Design review of a minibinder against an IclR family transcriptional regulator

The target was an IclR family transcriptional regulator from Alphaproteobacteria, or possibly one domain of it: MRKQIPLLAATSRALAMLEAVIEDGGASSVSALARKHDVPVATAHRQVATLVSEGFLAPTGGGRHIAGPRLRAILARVDDKQLVTNVAAPLLHRLAARTGAVVQLGTFENDMVTYRIKTGEGANSLFTKVDMQLEAYCSGIGKVLLAHLPQAQRDAYLAGGPFVALTETTITDPADLAHELEQVAKAGYAEDRGEIDPAISCVAVPIRRPDGSVPAAISVSRLRGKGGMKTDAVLAALHTTAAEIEKSCFSS

The starting design was a 65-residue minibinder: SKEEYIEKLRELHERGASREELEEAFIEMIDAGFTLKELRKAIADVGIKDKELVRFAWFEVNKRR

Predicted structure:
Amino acid sequence: MRKQIPLLAATSRALAMLEAVIEDGGASSVSALARKHDVPVATAHRQVATLVSEGFLAPTGGGRHIAGPRLRAILARVDDKQLVTNVAAPLLHRLAARTGAVVQLGTFENDMVTYRIKTGEGANSLFTKVDMQLEAYCSGIGKVLLAHLPQAQRDAYLAGGPFVALTETTITDPADLAHELEQVAKAGYAEDRGEIDPAISCVAVPIRRPDGSVPAAISVSRLRGKGGMKTDAVLAALHTTAAEIEKSCFSS
Amino acid sequence: SKEEYIEKLRELHERGASREELEEAFIEMIDAGFTLKELRKAIADVGIKDKELVRFAWFEVNKRR
């Protein structure tokens, strides 16, 4: 108890009211929330009015409130996909140097993979580009990201075909794709076996949050049939790098 | 309209148009604002199975990024 810093009770209570309104989902009036949380009704109204004035809440009518524009702007700036991308960049550059291969990081938005990092010797000869969007069903990064979506999102993706063949090895049947994603989740990695470009293969692994959700995936891409590191060695290097990124982003 | 572009693609495919003609039709569709998802659906609905042509359409969409 020797190093305690006194807390600002009014700040703590205002933050608690903000949380209560957000958790309620805008279903209850301020008066109802005050009673539920044992807060004097006049105090609750002043707390909510302050949060509205500061842009953290917005009224929707009937004494109800939702997240305000300032809160939404703050949330947009704390997207941990960007944090993961920033932390990953130097680590992926080193991985590319060690493997002699193209190394990439991707995230999942709008049913597509967004490539955030691409590095390594020969990177310019691959079809992918930073900020390019790629089909998720046929990429190693995409299959990792799909496999780790919440079930409802994954089911919606699988229902949202058609999945067209880009090569002879592209998985196009939704049931076969579902089985592939199940195997990816069990194995903890995915392969692209020439499913976009018959000359290119890749191995991808997830970057995990502490709760097990996956904001990003990283991959090594190589020309098929070329000599080099064995798949097991590439996978071990990817898992080691992923663990390092996770520790830097989410540790403590 | 987008429906008109899809019907043109269908007519070209059904009459056995050349790959170059189908590629040009895809470029017109992309220039008209078709997304990759909309192109996938059109390709599937029309019944185009030429994988090189499908990859052409995919890469052309991404070139306009």
């Amino acid at each position: 108890m020797r190093k305690q810093i006194p807390l600002l009770a009014a700040t703590s209570r205002a933050l608690a009211m903000l949380e209560a309104v957000i958790e309620d989902g805008g279903a209850s009036s301020v008066s109802a929330l005050a009673r539920k949380h044992d807060v004097p009704v006049a105090t609750a109204h002043r707390q909510v009015a302050t949060l509205v004035s500061e842009g953290f809440l917005a009224p929707t009518g009937g004494g109800r409130h939702i997240a305000g524009p300032r809160l939404r702007a703050i949330l947009a700036r704390v997207d941990d996909k960007q944090l993961v991308t920033n932390v990953a960049a130097p680590l992926l550059h080193r991985l590319a140097a060690r493997t002699g291969a193209v190394v990439q990081l991707g995230t999942f938005e709008n049913d597509m993979v967004t490539y955030r990092i691409k590095t390594g010797e020969g990177a310019n000869s691959l079809f992918t580009k930073v900020d390019m969007q790629l089909e998720a069903y046929c990429s190693g990064i995409g299959k990792v990201l799909l496999a780790h979506l919440p079930q409802a999102q994954r089911d919606a993706y699988l229902a949202g075909g058609p999945f067209v063949a880009l090569t002879e090895t592209t998985i196009t049947d939704p049931a076969d794709l579902a089985h592939e994603l199940e195997q990816v989740a069990k194995a903890g990695y995915a392969e692209d076996r020439g499913e976009i470009d018959p000359a290119i293969s890749c191995v991808a692994v997830p970057i995990r949050r502490p709760d097990g959700s996956v904001p990003a995936a990283i991959s090594v891409s190589r020309l098929r049939g070329k000599g080099g590191m064995k798949t097991d060695a590439v996978l071990a290097a990817l898992h080691t790098t992923a663990a390092e990124i996770e520790k830097s982003c989410f540790s403590s | 309209s987008k429906e008109e572009y899809i019907e043109k693609l269908r007519e070209l495919h059904e009459r056995g148009a050349s790959r170059e003609e189908l590629e040009e039709a895809f470029i017109e569709m992309i220039d008209a604002g078709f997304t990759l998802k909309e192109l996938r659906k059109a390709i599937a609905d029309v019944g185009i199975k030429d994988k090189e042509l499908v990859r052409f359409a995919w890469f052309e969409v991404n070139k306009r990024r």

The site consisted of the target's strand residues Met112, Met132, Gln133 and Leu134 and nearby loops. These loops presented acidic Asp111 and Glu135, nonpolar Phe127 and Ile196, and a stretch from Gly160 to Glu168 that included Pro162, Val164 and Leu166. The binder met this surface with its third helix (Leu36, Lys37, Arg40, Ala44) and its fourth (Lys51, Val54, Arg55, Trp58, Phe59, Asn62).

Nothing was measured; all structures and outcomes here were computed predictions. Each mutant was made from, and compared with, the best design up to that point, called the baseline. Every change was in the binder, and the residues named as its contacts belong to the target.

Mutant 1. Leu36Tyr replaced a third-helix leucine that lay against the target's Met112 and Glu135. Computationally, the binder carrying it bound less well than the baseline, and the change was dropped. The mutant could not be placed reliably on the target, so its contacts were unknown. A rigid phenol ring may have been too large for the space leucine filled.

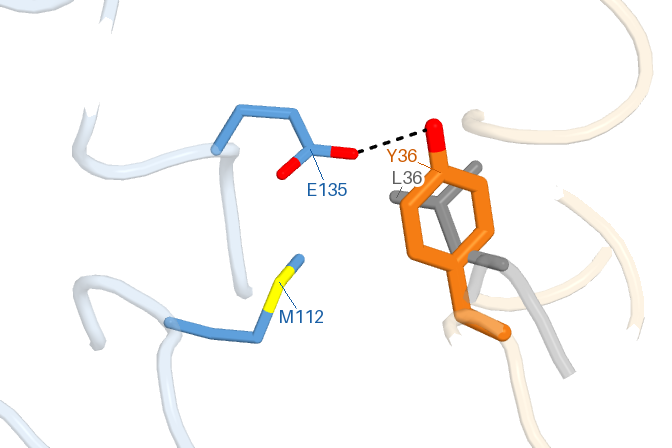
Leu36Tyr beside target Met112 and Glu135, with the old side chain in gray, the new one in orange and target residues in blue. The close-ups each come from a single predicted structure, whose polar contacts are dashed; the description keeps to bonds found in a majority of the models.

Mutant 2. Arg40Lys, Ala44Gly and Lys51Gln came together. Arg40 had formed a salt bridge with the target's Glu135, touched Val164 and hydrogen-bonded to the Pro162 backbone. Ala44 had rested on Pro162, while Lys51 had run along Ala165 to Glu168 and paired with that glutamate. The combination tended to worsen predicted binding and was set aside. No dependable pose emerged. Lysine keeps arginine's charge but lacks its broad hydrogen-bonding group, a possible cause that this mutant could not separate from the others.

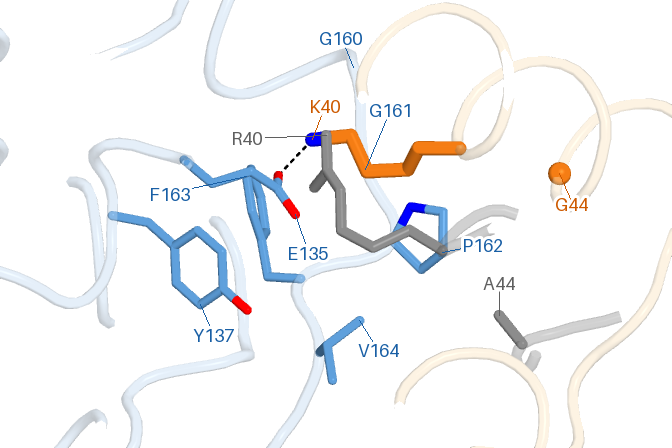
Arg40Lys and Ala44Gly with target Glu135, Tyr137 and Gly160 through Val164.

Mutant 3. Val54Ser put a hydroxyl on the fourth helix where valine had met the target's Val164. When it was applied, modelled binding went down, so valine stayed. The binder's position became uncertain, plausibly because a small polar side chain could not sustain the hydrophobic contact between the two valines.

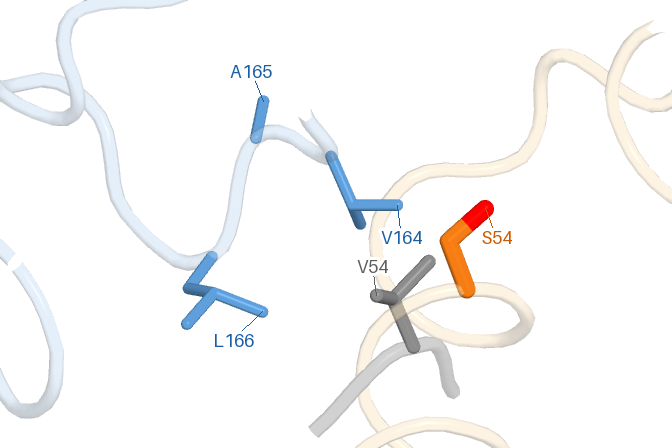
Val54Ser near target Val164, Ala165 and Leu166.

Mutant 4. Lys51Arg kept the positive charge that had paired with the target's Glu168. With it, the binder appeared in the prediction to bind about as tightly, and the baseline stood. Arginine retained the salt bridge, added a hydrogen bond to the Thr167 backbone and lost contact with Ala165. Either basic residue seemed to serve along this loop.

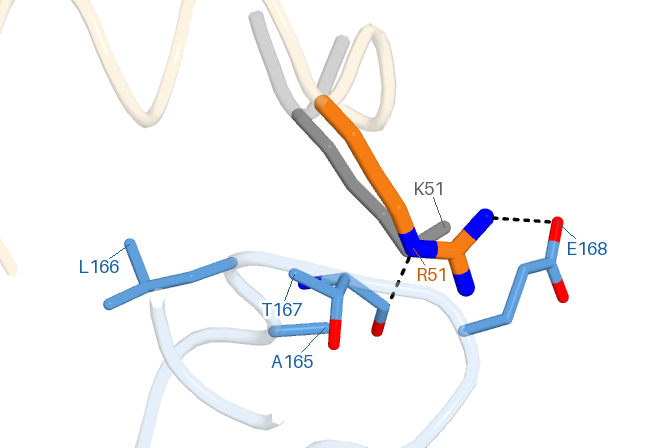
Lys51Arg alongside target Ala165 through Glu168.

Mutant 5. Arg65Lys altered the binder's last residue, which had no steady contact with the target. After the change, the binder was predicted to bind much as before, and arginine was retained. The lysine made a hydrogen bond to the target's Gln133, but a bond from a presumably mobile, exposed chain end may have been worth little.

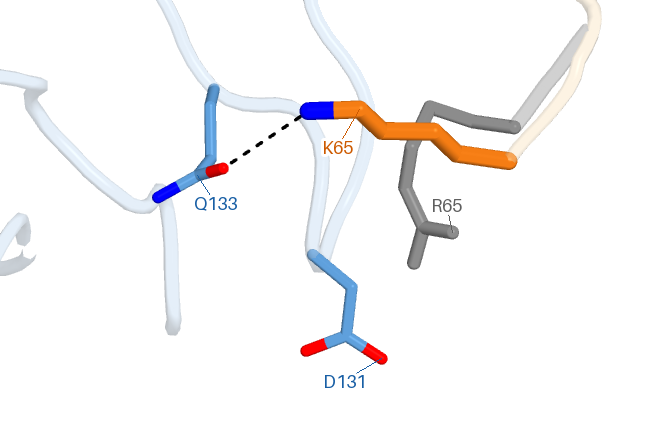
Arg65Lys with target Asp131 and Gln133.

Mutant 6. Arg55Met, Phe59Tyr and Asn62Ile reworked the fourth helix. Arg55 had leaned on the target's Leu166 and hydrogen-bonded to its backbone, Phe59 had met Phe127, and Asn62 had touched Met132. This mutant's computed binding was weaker than the baseline's, and it was not kept. Its placement was unreliable. Methionine cannot donate arginine's side-chain hydrogen bond, although either accompanying change could also have been responsible.

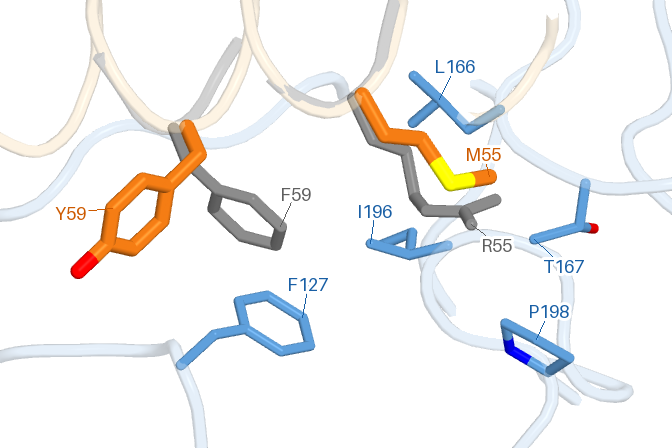
Arg55Met and Phe59Tyr, laid onto the earlier design's pose, with target Phe127, Leu166, Thr167, Ile196 and Pro198.

Mutant 7. Lys51Val shortened and neutralized the side chain that had followed the target's Ala165 to Glu168. Computationally, this binder bound comparably to the baseline, which remained in place. Valine touched Ala165 and Leu166, and the binder's Trp58 also reached Leu166. The Glu168 salt bridge was apparently dispensable, or the nonpolar contacts made up for it.

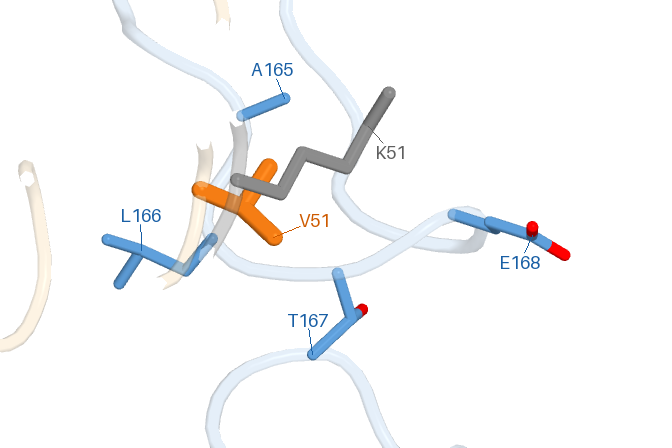
Lys51Val alongside target Ala165 through Glu168.

Mutant 8. Leu36Phe, Arg40Asp and Val54Met changed the residues facing the target's Met112, Glu135 and Val164, including the arginine bonded to the Pro162 backbone. Together they tended to weaken predicted binding and were discarded. No trustworthy arrangement of the complex resulted. Aspartate would be expected to repel Glu135, though the larger side chains at 36 and 54 may have contributed.

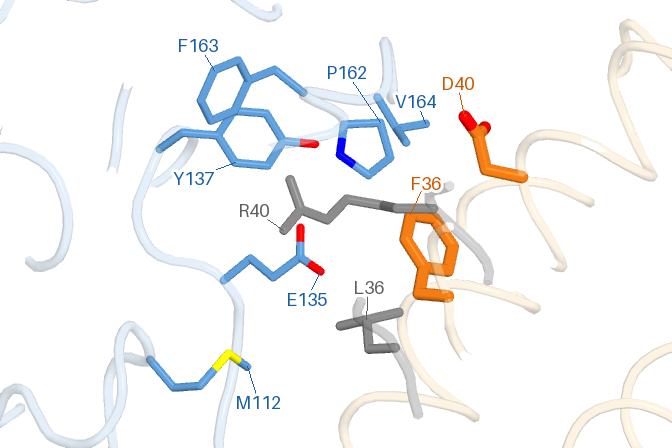
Arg40Asp and Leu36Phe with target Met112, Glu135, Tyr137 and Pro162 through Val164.

Mutant 9. Leu36Glu introduced an acid where leucine had contacted the target's Met112 and Glu135. Once it was applied, predicted binding fell, and leucine stayed. The pose was too uncertain to show contacts. A carboxylate probably suited neither the nonpolar methionine nor the like-charged glutamate; with mutant 1, this suggested a preference for a moderately sized hydrophobic residue.

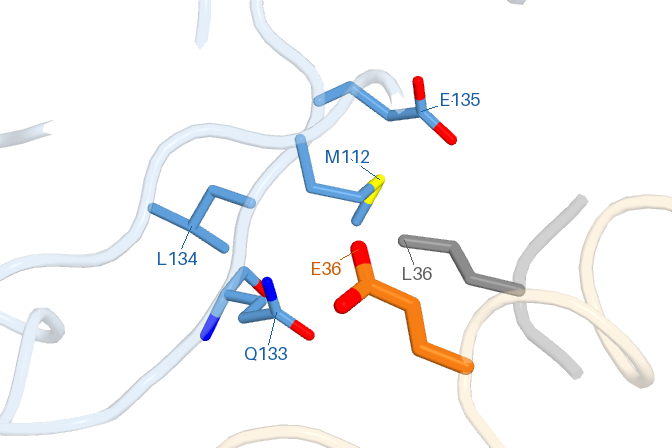
Leu36Glu beside target Met112, Gln133, Leu134 and Glu135.

Mutant 10. Lys37Ser, Arg55Asn and Asn62Met replaced, respectively, the salt-bridge partner of the target's Asp111, the donor to its Leu166 backbone and a neighbor of its Met132. With these changes, the modelled binder appeared to hold less tightly, and none was kept. It had no well-defined position on the target. Serine and asparagine may have been too short to preserve the polar links, but the effects were not separable.

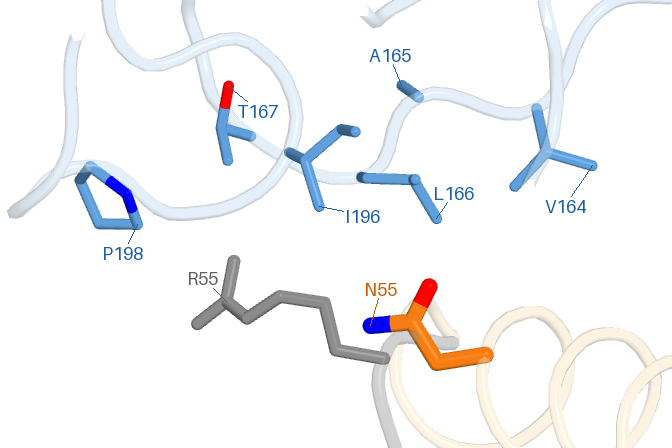
Arg55Asn with target Val164 through Thr167, Ile196 and Pro198.

Mutant 11. Ala44Gly, this time alone, removed the methyl group that had rested on the target's Pro162. After this change, the binder was predicted to bind tighter, and it became the baseline. Glycine only grazed Pro162 and Val164, while the binder's Trp58 gained contact with Ile196. Less bulk may have let the helices settle against the loop, though the contacts did not establish this. The result pointed to the other changes as the trouble in mutant 2.

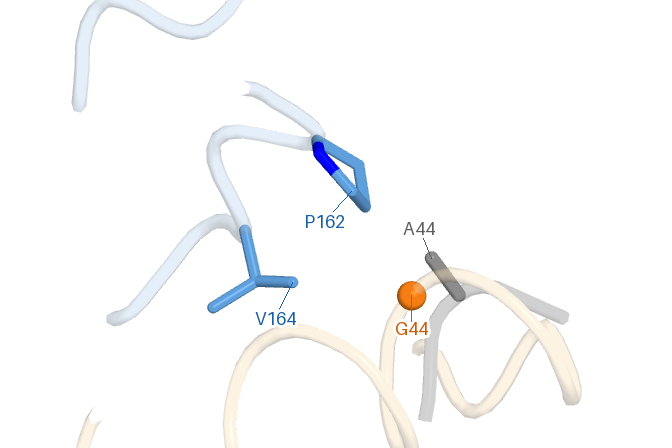
Ala44Gly opposite target Pro162 and Val164.

Mutant 12. Lys51His, Val61Ile and Asn62His all fell on the fourth helix. Lys51 had paired with the target's Glu168, Val61 had made no steady contact, and Asn62 had touched Met132. This mutant's predicted binding was far stronger than the baseline's, and all three changes were carried forward. His51 lay along Ala165 to Glu168 and hydrogen-bonded to the Glu168 backbone. His62 met Leu134 and Glu135 and bonded to the latter's backbone, while Ile61 still had no steady partner. Elsewhere, the binder's Arg40 gained contact with Pro162, and its Trp58 reached Cys138 and hydrogen-bonded to Glu135 but left Phe127. Leu36 lost Met112, and Lys37 lost its salt bridge to Asp111. The histidines may have anchored both ends of the helix, but no change was tested alone.

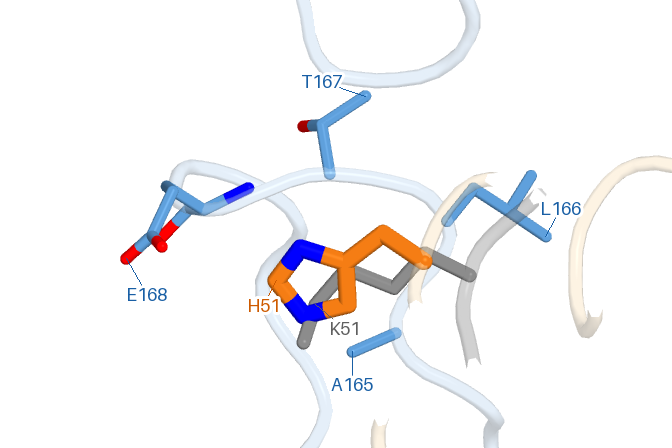
Lys51His alongside target Ala165 through Glu168.

Mutant 13. Arg40Lys, Arg55Val and Trp58Lys spanned both helices. Arg40 had held the target's Glu135 and the Gly160 and Pro162 backbones, Arg55 had bonded to Leu166, and Trp58 had sat among Leu134, Glu135, Cys138 and Leu166. Computationally, the mutant bound far less well than the baseline and was rejected. It adopted a different pose, with Lys40 at Gly160 and Pro162, Val55 against Gln133 and Leu134, and Lys58 touching Met112 and taking over the Glu135 salt bridge. Losing the ring and both arginines probably removed much of what had oriented the helices.

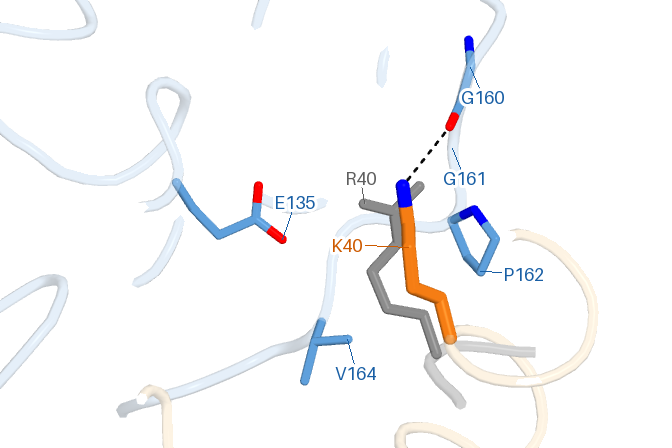
Arg40Lys with target Glu135, Gly160 through Pro162, and Val164.

Mutant 14. Leu36Phe, Arg40Met and Phe59Leu replaced a leucine touching the target's Glu135, the arginine paired with that glutamate, and a ring lying against Phe127, Met132 and Ile196. The set worsened predicted binding greatly, and the baseline held. Phe36 touched Glu135 and Pro162, Met40 kept only Val164, and Leu59 kept only Phe127. The binder's Arg55 gained a salt bridge to Asp197 and Trp58 traded Cys138 for Phe127, but Arg55 and His62 both lost their backbone hydrogen bonds. Nonpolar contact seemed a poor substitute for that polar network.

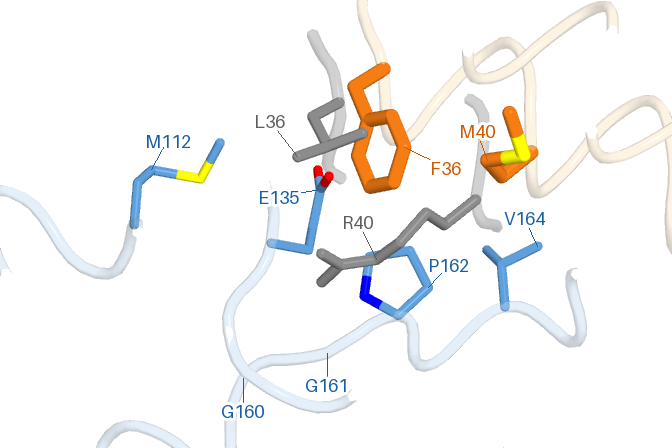
Arg40Met and Leu36Phe with target Met112, Glu135, Gly160 through Pro162, and Val164.

Mutant 15. Trp58Phe reduced the ring that had contacted the target's Leu134, Cys138 and Leu166 and hydrogen-bonded to Glu135. When it was applied, computed binding went up, and this mutant became the baseline. Phenylalanine fitted against Glu135, Val164 and Leu166 without that bond. The binder's Leu36 regained Met112 and added Leu134, and Lys37 paired with Asp111 again. In exchange, Arg40 lost its packing against Pro162, His51 its bond to Glu168, and Val54 its contact with Val164. The smaller ring may have allowed the third helix to sit better against the strands.

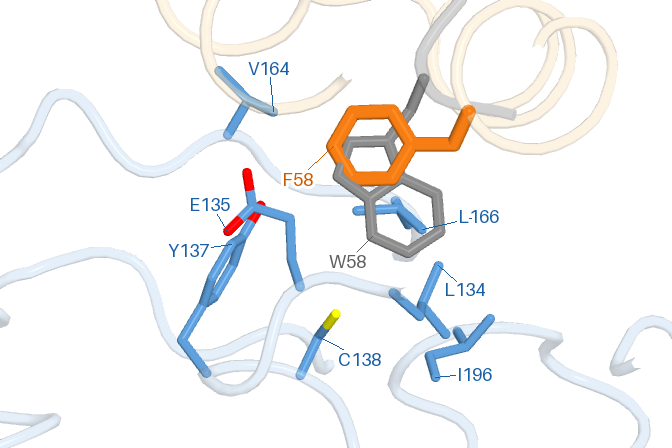
Trp58Phe among target Leu134, Glu135, Tyr137, Cys138, Val164, Leu166 and Ile196.

Mutant 16. Arg40Phe, Ile43Met and Arg55Leu were combined. Arg40 by now lay against the target's Tyr137, Phe163 and Val164 while holding Glu135 and the loop backbone. Ile43 had touched Val164, and Arg55 had bonded to Leu166. With these changes, the modelled binder appeared to bind far less tightly, and they were dropped. No reliable pose was found. Neither phenylalanine nor leucine could supply the arginines' charge or hydrogen bonds, a likely but unisolated cause.

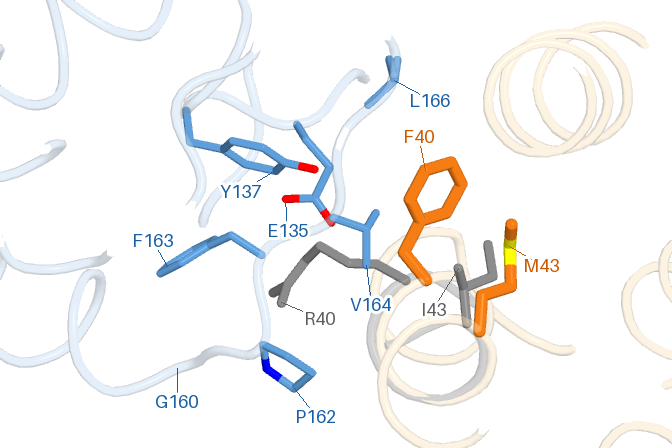
Arg40Phe and Ile43Met, laid onto the earlier design's pose, with target Glu135, Tyr137, Gly160, Pro162 through Val164, and Leu166.

Mutant 17. Leu36Phe, Arg40Gln and Gly44Glu ran along the third helix. Leu36 had met the target's Met112, Leu134 and Glu135, Arg40 had linked Glu135 to the loop backbone, and Gly44 had skimmed Pro162 and Val164. Afterward, the binder was expected to bind much more loosely, so the baseline stayed. Phe36 touched only Glu135, and Glu44 lay on Pro162. Gln40 hydrogen-bonded to Tyr137 and the Pro162 backbone but could form no salt bridge. The binder's Lys37, Val54 and Phe58 lost Asp111, Leu166 and Val164, respectively. A more negative helix probably suited this acidic patch poorly, and added bulk may have compounded the problem.

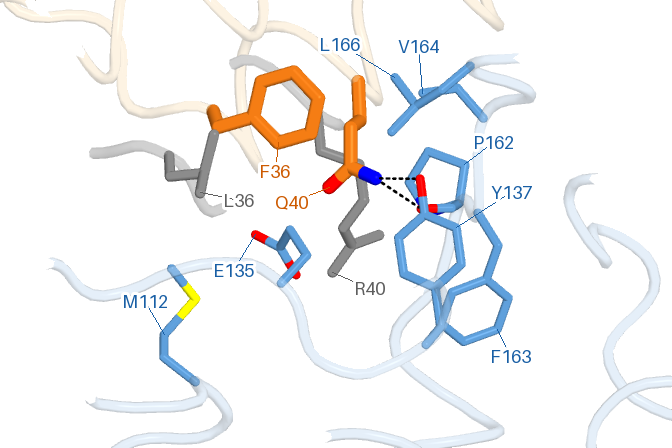
Arg40Gln and Leu36Phe with target Met112, Glu135, Tyr137, Pro162 through Val164, and Leu166.

Mutant 18. Leu36Tyr, Arg40Lys and Phe59Gln replaced the leucine beside the target's Met112 and Leu134, the arginine at Glu135, and the ring against Phe127 and Ile196. Predicted binding was far weaker than the baseline's, and the mutant was not kept. Its contacts could not be assigned with confidence. Tyrosine at 36 had already fared poorly alone, and glutamine seemed ill matched to a hydrophobic patch, but each change's share was unknown.

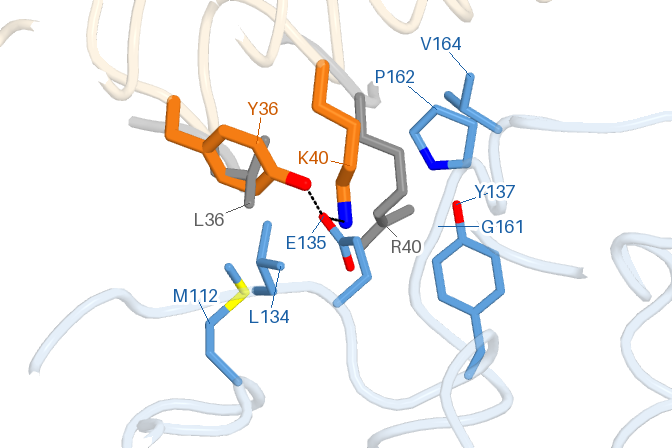
Arg40Lys and Leu36Tyr with target Met112, Leu134, Glu135, Tyr137, Gly161, Pro162 and Val164.

The best design overall was mutant 15, which carried Ala44Gly, Lys51His, Trp58Phe, Val61Ile and Asn62His. Its interface was modelled with confidence, and its predicted binding was far better than that of the start.

Final design: SKEEYIEKLRELHERGASREELEEAFIEMIDAGFTLKELRKAIGDVGIKDHELVRFAFFEIHKRR

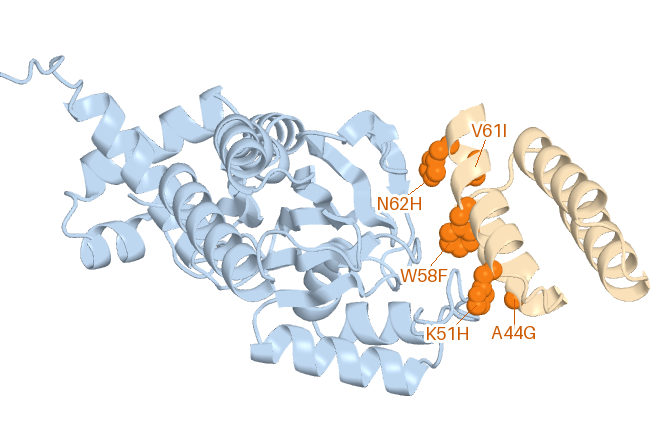
The whole final complex, with the target in pale blue, the binder in pale orange and the side chains that differ from the start as orange spheres.

On the third helix, the predictions favored leucine at 36 against the target's Met112 and Leu134, and arginine at 40 to pair with Glu135 while bonding to the Gly160 and Pro162 backbones. Every mutant lacking Arg40 fared worse, even with lysine there, although all carried other changes. Glycine was preferred to alanine at 44, opposite Pro162. Lys37 paired with Asp111 and Ile43 covered Val164, but neither was tested alone.

On the fourth helix, they favored nonpolar side chains against the target's nonpolar loop residues: valine at 54 by Leu166, phenylalanine over tryptophan at 58 by Val164 and Leu166, and, less certainly, phenylalanine at 59 by Phe127 and Ile196. Arg55 and His62 supplied hydrogen bonds to the target's backbone, in the final design at Leu166 and Gln133. Position 51 tolerated lysine, arginine or valine, and the largest predicted gain belonged to His51, Ile61 and His62 as a group. The predictions argued directly against tyrosine or glutamate at 36 and serine at 54, and, from combined changes only, against phenylalanine at 36, lysine at 58 or giving up the arginines at 40 and 55.